The target is a DUF4145 domain-containing protein from Nocardia.

Target sequence: MVNRVCWHCKAFAHMDPVEDAIRYKETNSGHTQTFCTFQCASCRWPVLGVHIRRGSQGATRLEIVDNLIEAEFDWYPSQPTGKRFPDVPAHIAEAAKEATGCLSVGHRRAAVILARGVVEATAKEKGITKGTLAAKIEELEAKRLIRAHTKGVADEIRLVGNDMAHGDFATSNPTQDEAQDVLSFMEEILDEVYQGPARLNRTRAAREAKKAPPTP

Starting binder sequence: MKMLKTEKPGYTKESAIRDLVAGNYFLAGLELLIKKLHGDDSPERREALKEKIEEFKEDFKELSKEYGVSVEDVLSNFDPDDQEKYKRYLFN

The predicted pose of the binder on its target:
Amino acid sequence: MVNRVCWHCKAFAHMDPVEDAIRYKETNSGHTQTFCTFQCASCRWPVLGVHIRRGSQGATRLEIVDNLIEAEFDWYPSQPTGKRFPDVPAHIAEAAKEATGCLSVGHRRAAVILARGVVEATAKEKGITKGTLAAKIEELEAKRLIRAHTKGVADEIRLVGNDMAHGDFATSNPTQDEAQDVLSFMEEILDEVYQGPARLNRTRAAREAKKAPPTP
Amino acid sequence: MKMLKTEKPGYTKESAIRDLVAGNYFLAGLELLIKKLHGDDSPERREALKEKIEEFKEDFKELSKEYGVSVEDVLSNFDPDDQEKYKRYLFN
């Protein structure tokens, strides 16, 4: 059900809820905070997940936890954890993971620099090596690798207005919201270029396998 | 590793109170697991957990000082039966 990298042992492990330790409290705004103690299946150390939901507390504490996924909790202890990007080439996926990890702990400039590098590397991997970042995004759309909507989003964020870091450390510091917008754009690019097509190909392959009779 | 996050957009005194309440629930769970769940309570594991508890208590003190959060601000968020148990994690 819930899996994450453990803060203590660093293993990617199942998080077993400790039913006796689940607590909840109604907030002043009518939301319910649920304090879910988990035990790492690998090292058995506790991890706390906190979830806030609107409305009734009606289900049992365990039923509430069983209906939630890892992403719906605020986790304690906190740790910088980057998102994984399956189906993305490894060197690009690693940089994207680092970018999201940096943003999660407030390293906004680093996150934005890495995110721009991810978009540049994506363009390069698709044979687009010339021009500004804006020109590369335009070419990605022209090659039908990203949607026109995604190209249009680039105009509304600072990503297009700044090229890669160029050794000039006097660059302005983005706000958290600006950095999040750049990271969301990076994620959308990776989904459209790599992850969406990969999902479609797996679905198509599974359908074709059902049509073919077993061979020898 | 920091127990609690402090540099987020819109982080306020109320955010700090919420994180401190969560931190106290985490420490209570940690102590419960040390004492109850297994006969596997080696001196090495117990000492490692005590060290981590003290490290987290220092994080709690720093956050409380930074945002002007009092002990009462945090304790009012616990059931009365639990307040004495959780008081020690902030300042004793």

Every structure and binding outcome described here was predicted by computation rather than measured.

## Step 1: Binder position 25

Changing tyrosine 25 to leucine lowered computed binding. In the binder's first helix, Tyr25 had rested against the target's Arg23 and Phe35, whereas the leucine variant could not be placed reliably. A flat ring may suit these neighbors better than a branched side chain.

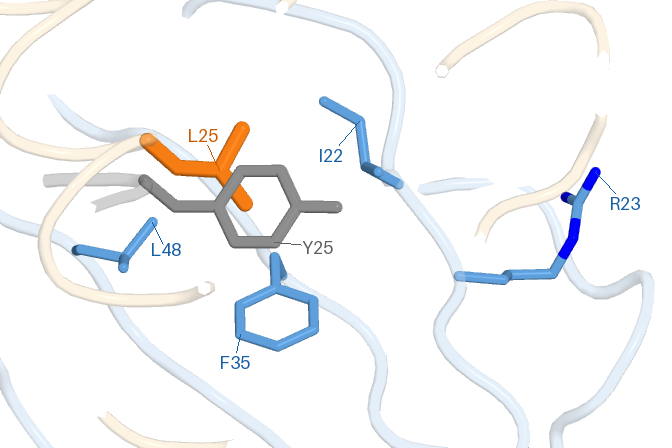
Tyrosine 25 to leucine near target Arg23 and Phe35, with the old side chain gray, the new one orange and target residues blue. Dashes in these pictures mark polar contacts in a single prediction; a bond that most other predictions lack is treated as absent in the text.

## Step 2: Binder position 38

With histidine 38 changed to tryptophan, computed binding went down sharply. This loop residue had made no consistent contact with the target, so no lost interaction explained why the modelled complex became uncertain.

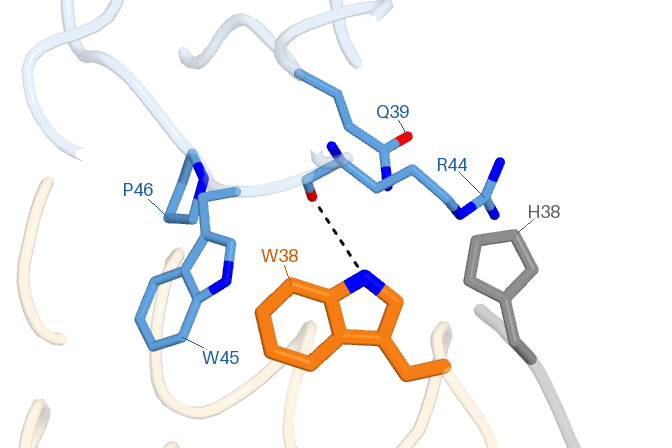
Histidine 38 to tryptophan, with target Gln39, Arg44, Trp45 and Pro46.

## Step 3: Binder position 26

The edit of phenylalanine 26 to threonine brought a large fall in computed binding. From the first helix, Phe26 had reached a hydrophobic patch formed by the target's Trp7, Pro46, Leu48 and Pro77. Small, polar threonine probably could not cover it, and no dependable arrangement emerged.

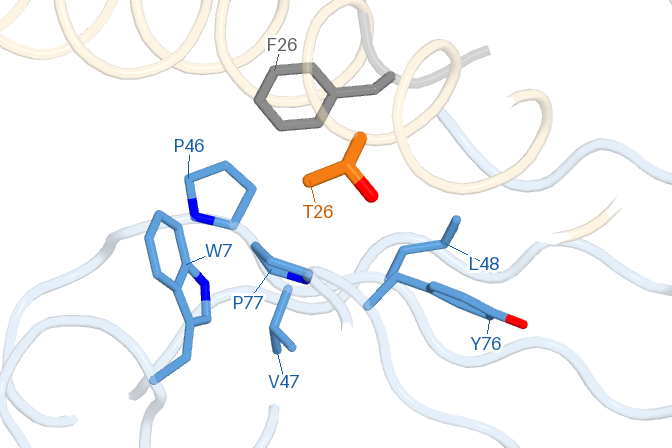
Phenylalanine 26 to threonine, with target Trp7, Pro46, Leu48 and Pro77.

## Step 4: Binder position 26

When phenylalanine 26 was changed to methionine, computed binding dropped steeply. Methionine is hydrophobic but flexible, and it gave no reliable complex either. The patch around the target's Trp7 seemed to need the breadth and rigidity of a ring.

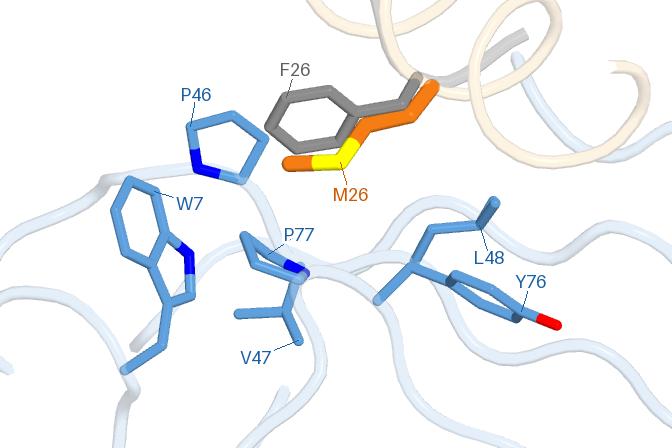
Phenylalanine 26 to methionine, with target Trp7, Pro46, Leu48 and Pro77.

## Step 5: Binder positions 18 and 26

Arginine 18 to glutamate, combined with phenylalanine 26 to arginine, sent computed binding far down. Arg18, also in the first helix, had only grazed the target's Gln33. Putting a charge on the hydrophobic patch at position 26 was the likelier problem, but the binder's placement was uncertain and neither edit was tested alone.

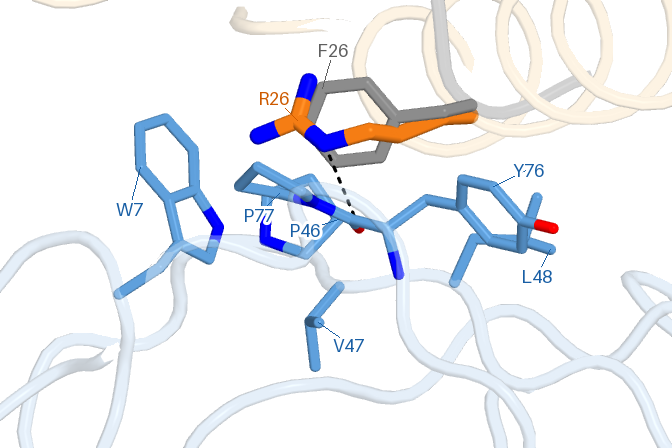
Phenylalanine 26 to arginine, with target Trp7, Pro46, Leu48 and Pro77.

## Step 6: Binder position 78

Computed binding went down on changing phenylalanine 78 to tryptophan. The loop residue Phe78 had brushed the target's Lys25, and the larger ring found no lasting contact. So faint an interaction hardly accounted for the decline.

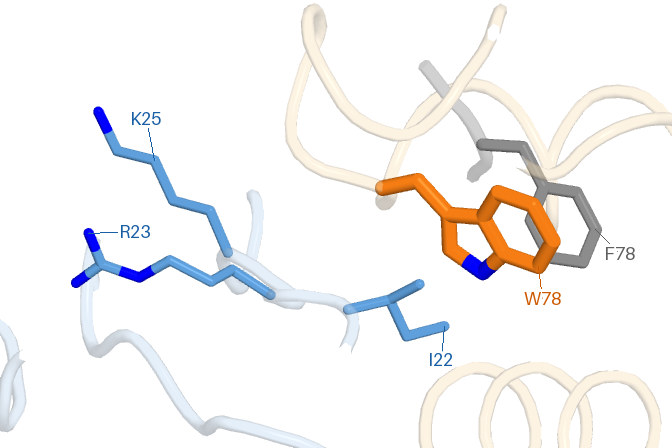
Phenylalanine 78 to tryptophan, with target Ile22, Arg23 and Lys25.

## Step 7: Binder position 19

Changing aspartate 19 to methionine cut computed binding heavily. Asp19, in the first helix, had both lain against the target's Tyr76 and hydrogen-bonded to it. Methionine is a poor partner for a tyrosine hydroxyl, which may explain why the binder no longer settled convincingly.

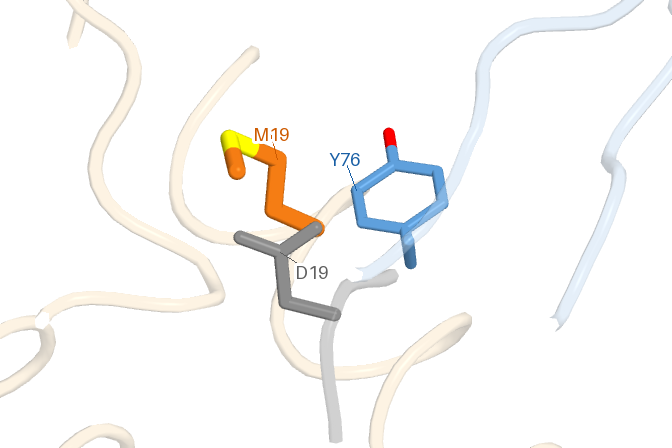
Aspartate 19 to methionine, with target Tyr76.

## Step 8: Binder positions 19 and 26

This step paired aspartate 19 to isoleucine with phenylalanine 26 to leucine, and computed binding went down a long way. The edits removed both the hydrogen-bonding partner of the target's Tyr76 and the ring beside its Trp7. Either loss could have left the complex as poorly defined as it was.

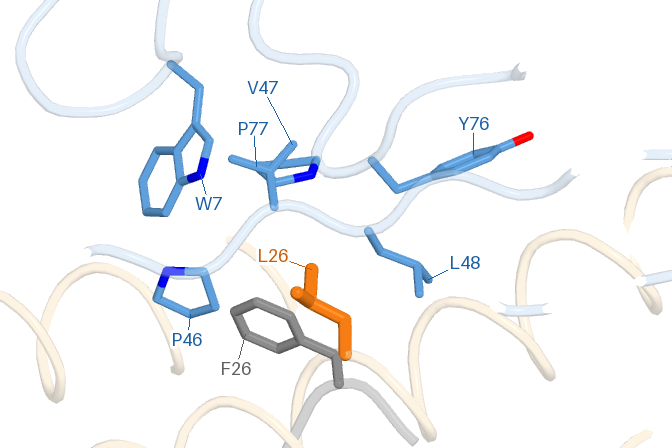
Phenylalanine 26 to leucine, with target Trp7, Pro46, Leu48 and Pro77.

## Step 9: Binder positions 9 and 26

Proline 9 to leucine, together with phenylalanine 26 to leucine, reduced computed binding. Pro9 lay in a loop without a stable target contact. The variant again lacked a trustworthy placement, consistent with a need for the Phe26 ring, although losing proline's stiffness may also have mattered. The starting binder remained the best design so far.

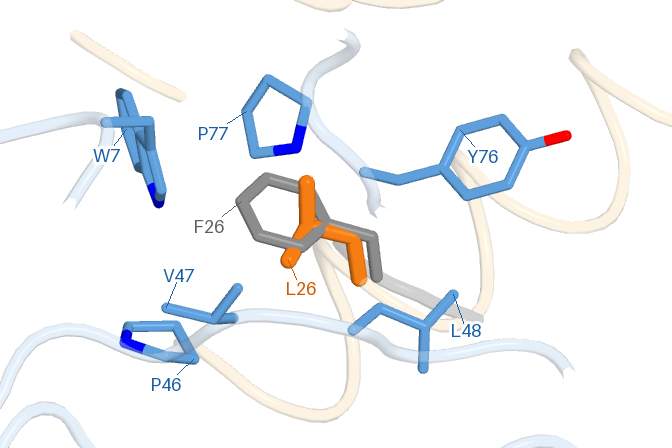
Phenylalanine 26 to leucine, with target Trp7, Pro46, Leu48 and Pro77.

## Step 10: Binder positions 25 and 30

With tyrosine 25 changed to histidine and leucine 30 to phenylalanine, computed binding went up sharply. His25 kept tyrosine's contacts with the target's Arg23 and Phe35 and also reached Leu48. Further along the first helix, Phe30 lay on the target's Pro46 as leucine had, perhaps more snugly, since aromatic rings stack well on proline.

Elsewhere, the binder's Arg45 left the like charge of the target's Arg44 and settled against its Trp45, while the binder's Lys36 met the target's Val18. The binder's Met3 and Leu49 lost contact with the target's Tyr76 and Trp45, respectively. Neither edit could be credited alone, and both were carried forward in the best design so far.

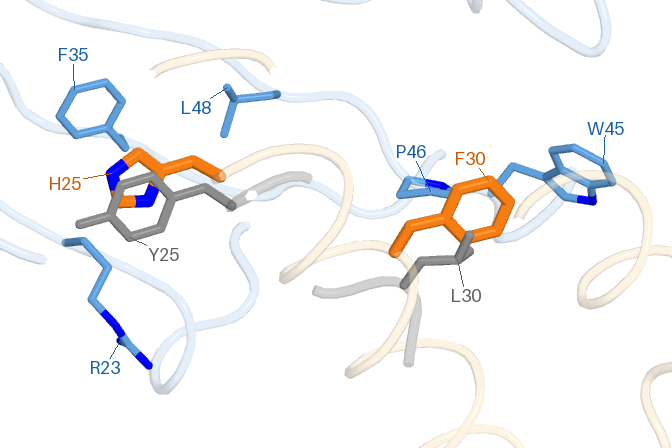
Tyrosine 25 to histidine and leucine 30 to phenylalanine, with target Arg23, Phe35, Trp45, Pro46 and Leu48.

## Step 11: Binder position 62

Changing glutamate 62 to phenylalanine raised computed binding. Neither side chain, in the second helix, held a contact with the target, so any effect was presumably indirect. The binder's N-terminal loop rearranged: Met1 met the target's Trp7, Met3 regained Tyr76 but lost a backbone hydrogen bond to Ser78, and Lys5 hydrogen-bonded to the backbone of Trp75. Phe62 joined His25 and Phe30 in the best design so far.

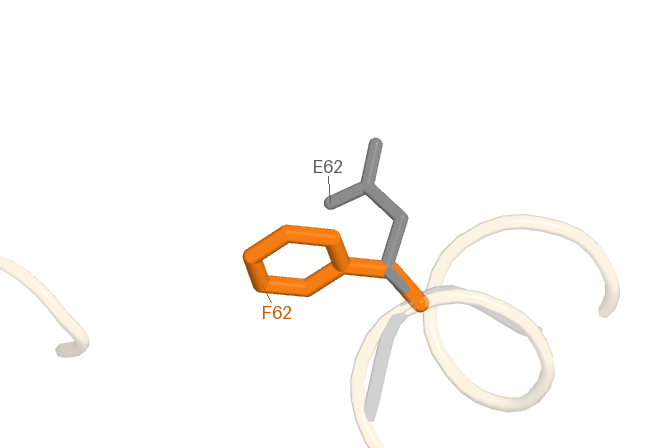
Glutamate 62 to phenylalanine, with no target residue near enough to draw.

## Step 12: Binder position 33

The edit of leucine 33 to isoleucine left computed binding essentially unchanged. Both isomers reached from the first helix to the target's Val18, Gln39 and Pro46. The binder's Asp40 gained a hydrogen bond to the target's Gln39, while its Lys36 and Arg45 lost, respectively, a salt bridge to the target's Asp20 and contact with Trp45. These shifts may have offset each other, and Leu33 stayed.

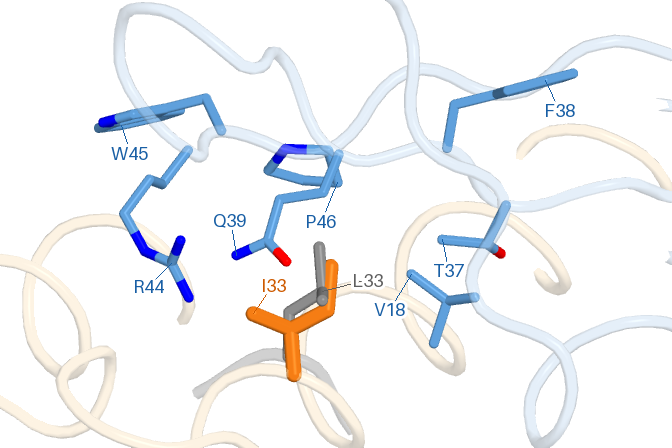
Leucine 33 to isoleucine, with target Val18, Gln39 and Pro46.

## Step 13: Binder positions 25 and 48

Histidine 25 to phenylalanine, made with alanine 48 to leucine, drove computed binding steeply down. Phe25 still touched the target's Arg23, Phe35 and Leu48, and the new leucine in the binder's second helix still touched the target's Trp45. The retained contacts did not explain the fall. Histidine's compact, polar ring may have fitted better, or leucine may have crowded a space suited to alanine.

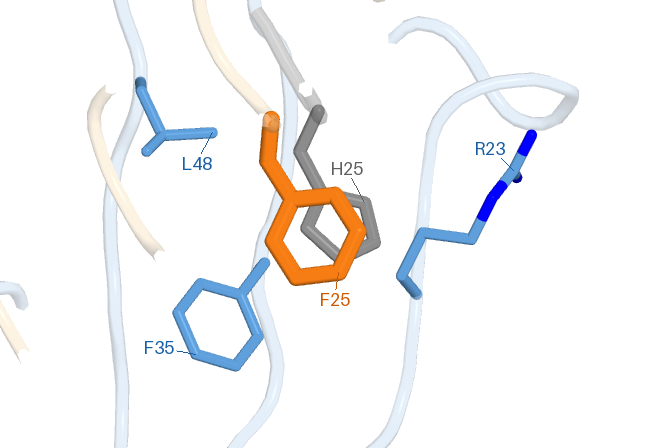
Histidine 25 to phenylalanine, with target Arg23, Phe35 and Leu48.

## Step 14: Binder position 5

Computed binding went down when lysine 5 was changed to phenylalanine. Lys5 had formed a salt bridge with the target's Asp74, hydrogen-bonded to the Trp75 backbone and lain along Tyr76 and Ser78. Phenylalanine only skimmed Ser78, and neighboring loop contacts were lost despite a new hydrogen bond from the binder's Thr6 to Ser78. The site appeared to suit a long side chain with a positive tip.

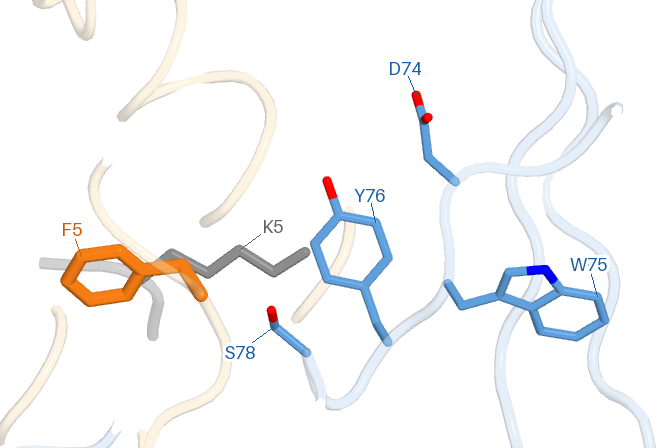
Lysine 5 to phenylalanine, with target Asp74, Trp75, Tyr76 and Ser78.

## Step 15: Binder positions 1 and 19

Changing methionine 1 to leucine and aspartate 19 to asparagine lowered computed binding. Asn19 preserved the hydrogen bond and packing with the target's Tyr76, but Leu1 lost methionine's hold on Trp7 and Pro77. The binder's Met3 and Lys5 also left Tyr76, which its Leu4 now touched. This suggested a displaced loop, though a cost from losing aspartate's charge could not be excluded.

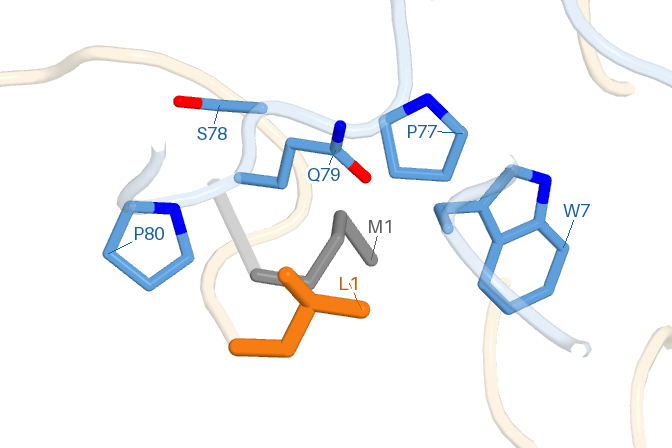
Methionine 1 to leucine, with target Trp7, Pro77 and Ser78.

## Step 16: Binder positions 7 and 21

Glutamate 7 to leucine, along with valine 21 to aspartate, took computed binding down. Loop position 7 only grazed the target, near Gln176, before and after. In the first helix, Asp21 kept valine's contact with the target's Phe35 and added a salt bridge to its Lys25. However, the binder's Met1, Met3 and Lys5 lost contacts with the target's Trp7, Pro77 and Trp75, respectively. Those losses, or a charge beside a nonpolar ring, may have outweighed the new bridge.

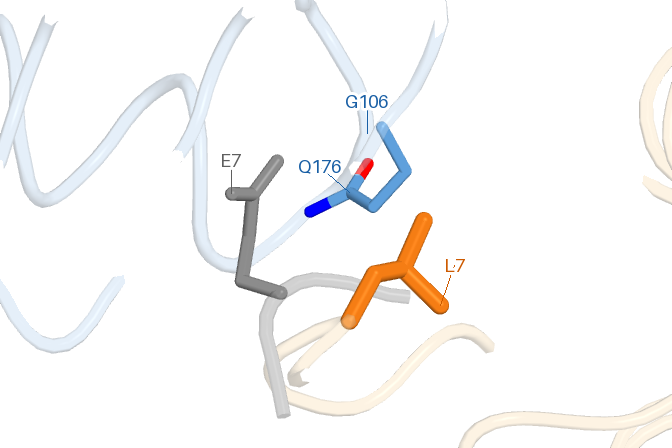
Glutamate 7 to leucine, with the old binder overlaid on the new pose and target Gly106 and Gln176 drawn.

## The resulting design

The best design overall came from step 11 and carried His25, Phe30 and Phe62. Its computed binding was far above that of the starting binder, and its interface was predicted with confidence.

Final binder sequence: MKMLKTEKPGYTKESAIRDLVAGNHFLAGFELLIKKLHGDDSPERREALKEKIEEFKEDFKFLSKEYGVSVEDVLSNFDPDDQEKYKRYLFN

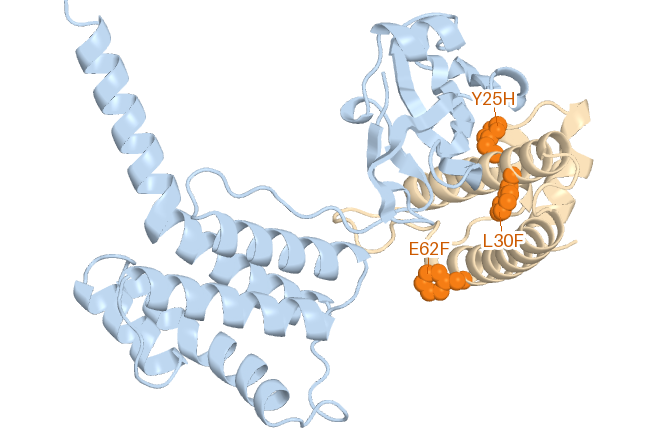
The whole final complex, with the target pale blue, the binder pale orange and side chains that differ from the start as orange spheres.

## What the target wanted

The predictions favored an interface built on the binder's first helix. Phe26 supplied an aromatic ring for the target's Trp7, Pro46, Leu48 and Pro77, and Asp19 a hydrogen-bonding partner for Tyr76. His25, against the target's Arg23 and Phe35, and Phe30, against Trp45 and Pro46, were favored as a pair. Position 33 accepted either leucine or isoleucine.

The N-terminal loop added a second grip, with Met1 on the target's Trp7 and Pro77 and a positive Lys5 beside its Asp74. Away from the interface, phenylalanine was preferred to glutamate at binder position 62, for reasons that remained unclear.

The predictions argued against non-aromatic residues at binder position 26, hydrophobic ones at 19, leucine at 25, phenylalanine at 5 and tryptophan at 38 or 78. Paired edits also cast doubt on phenylalanine at 25, added bulk at 48, leucine at 1 and a negative charge at 21.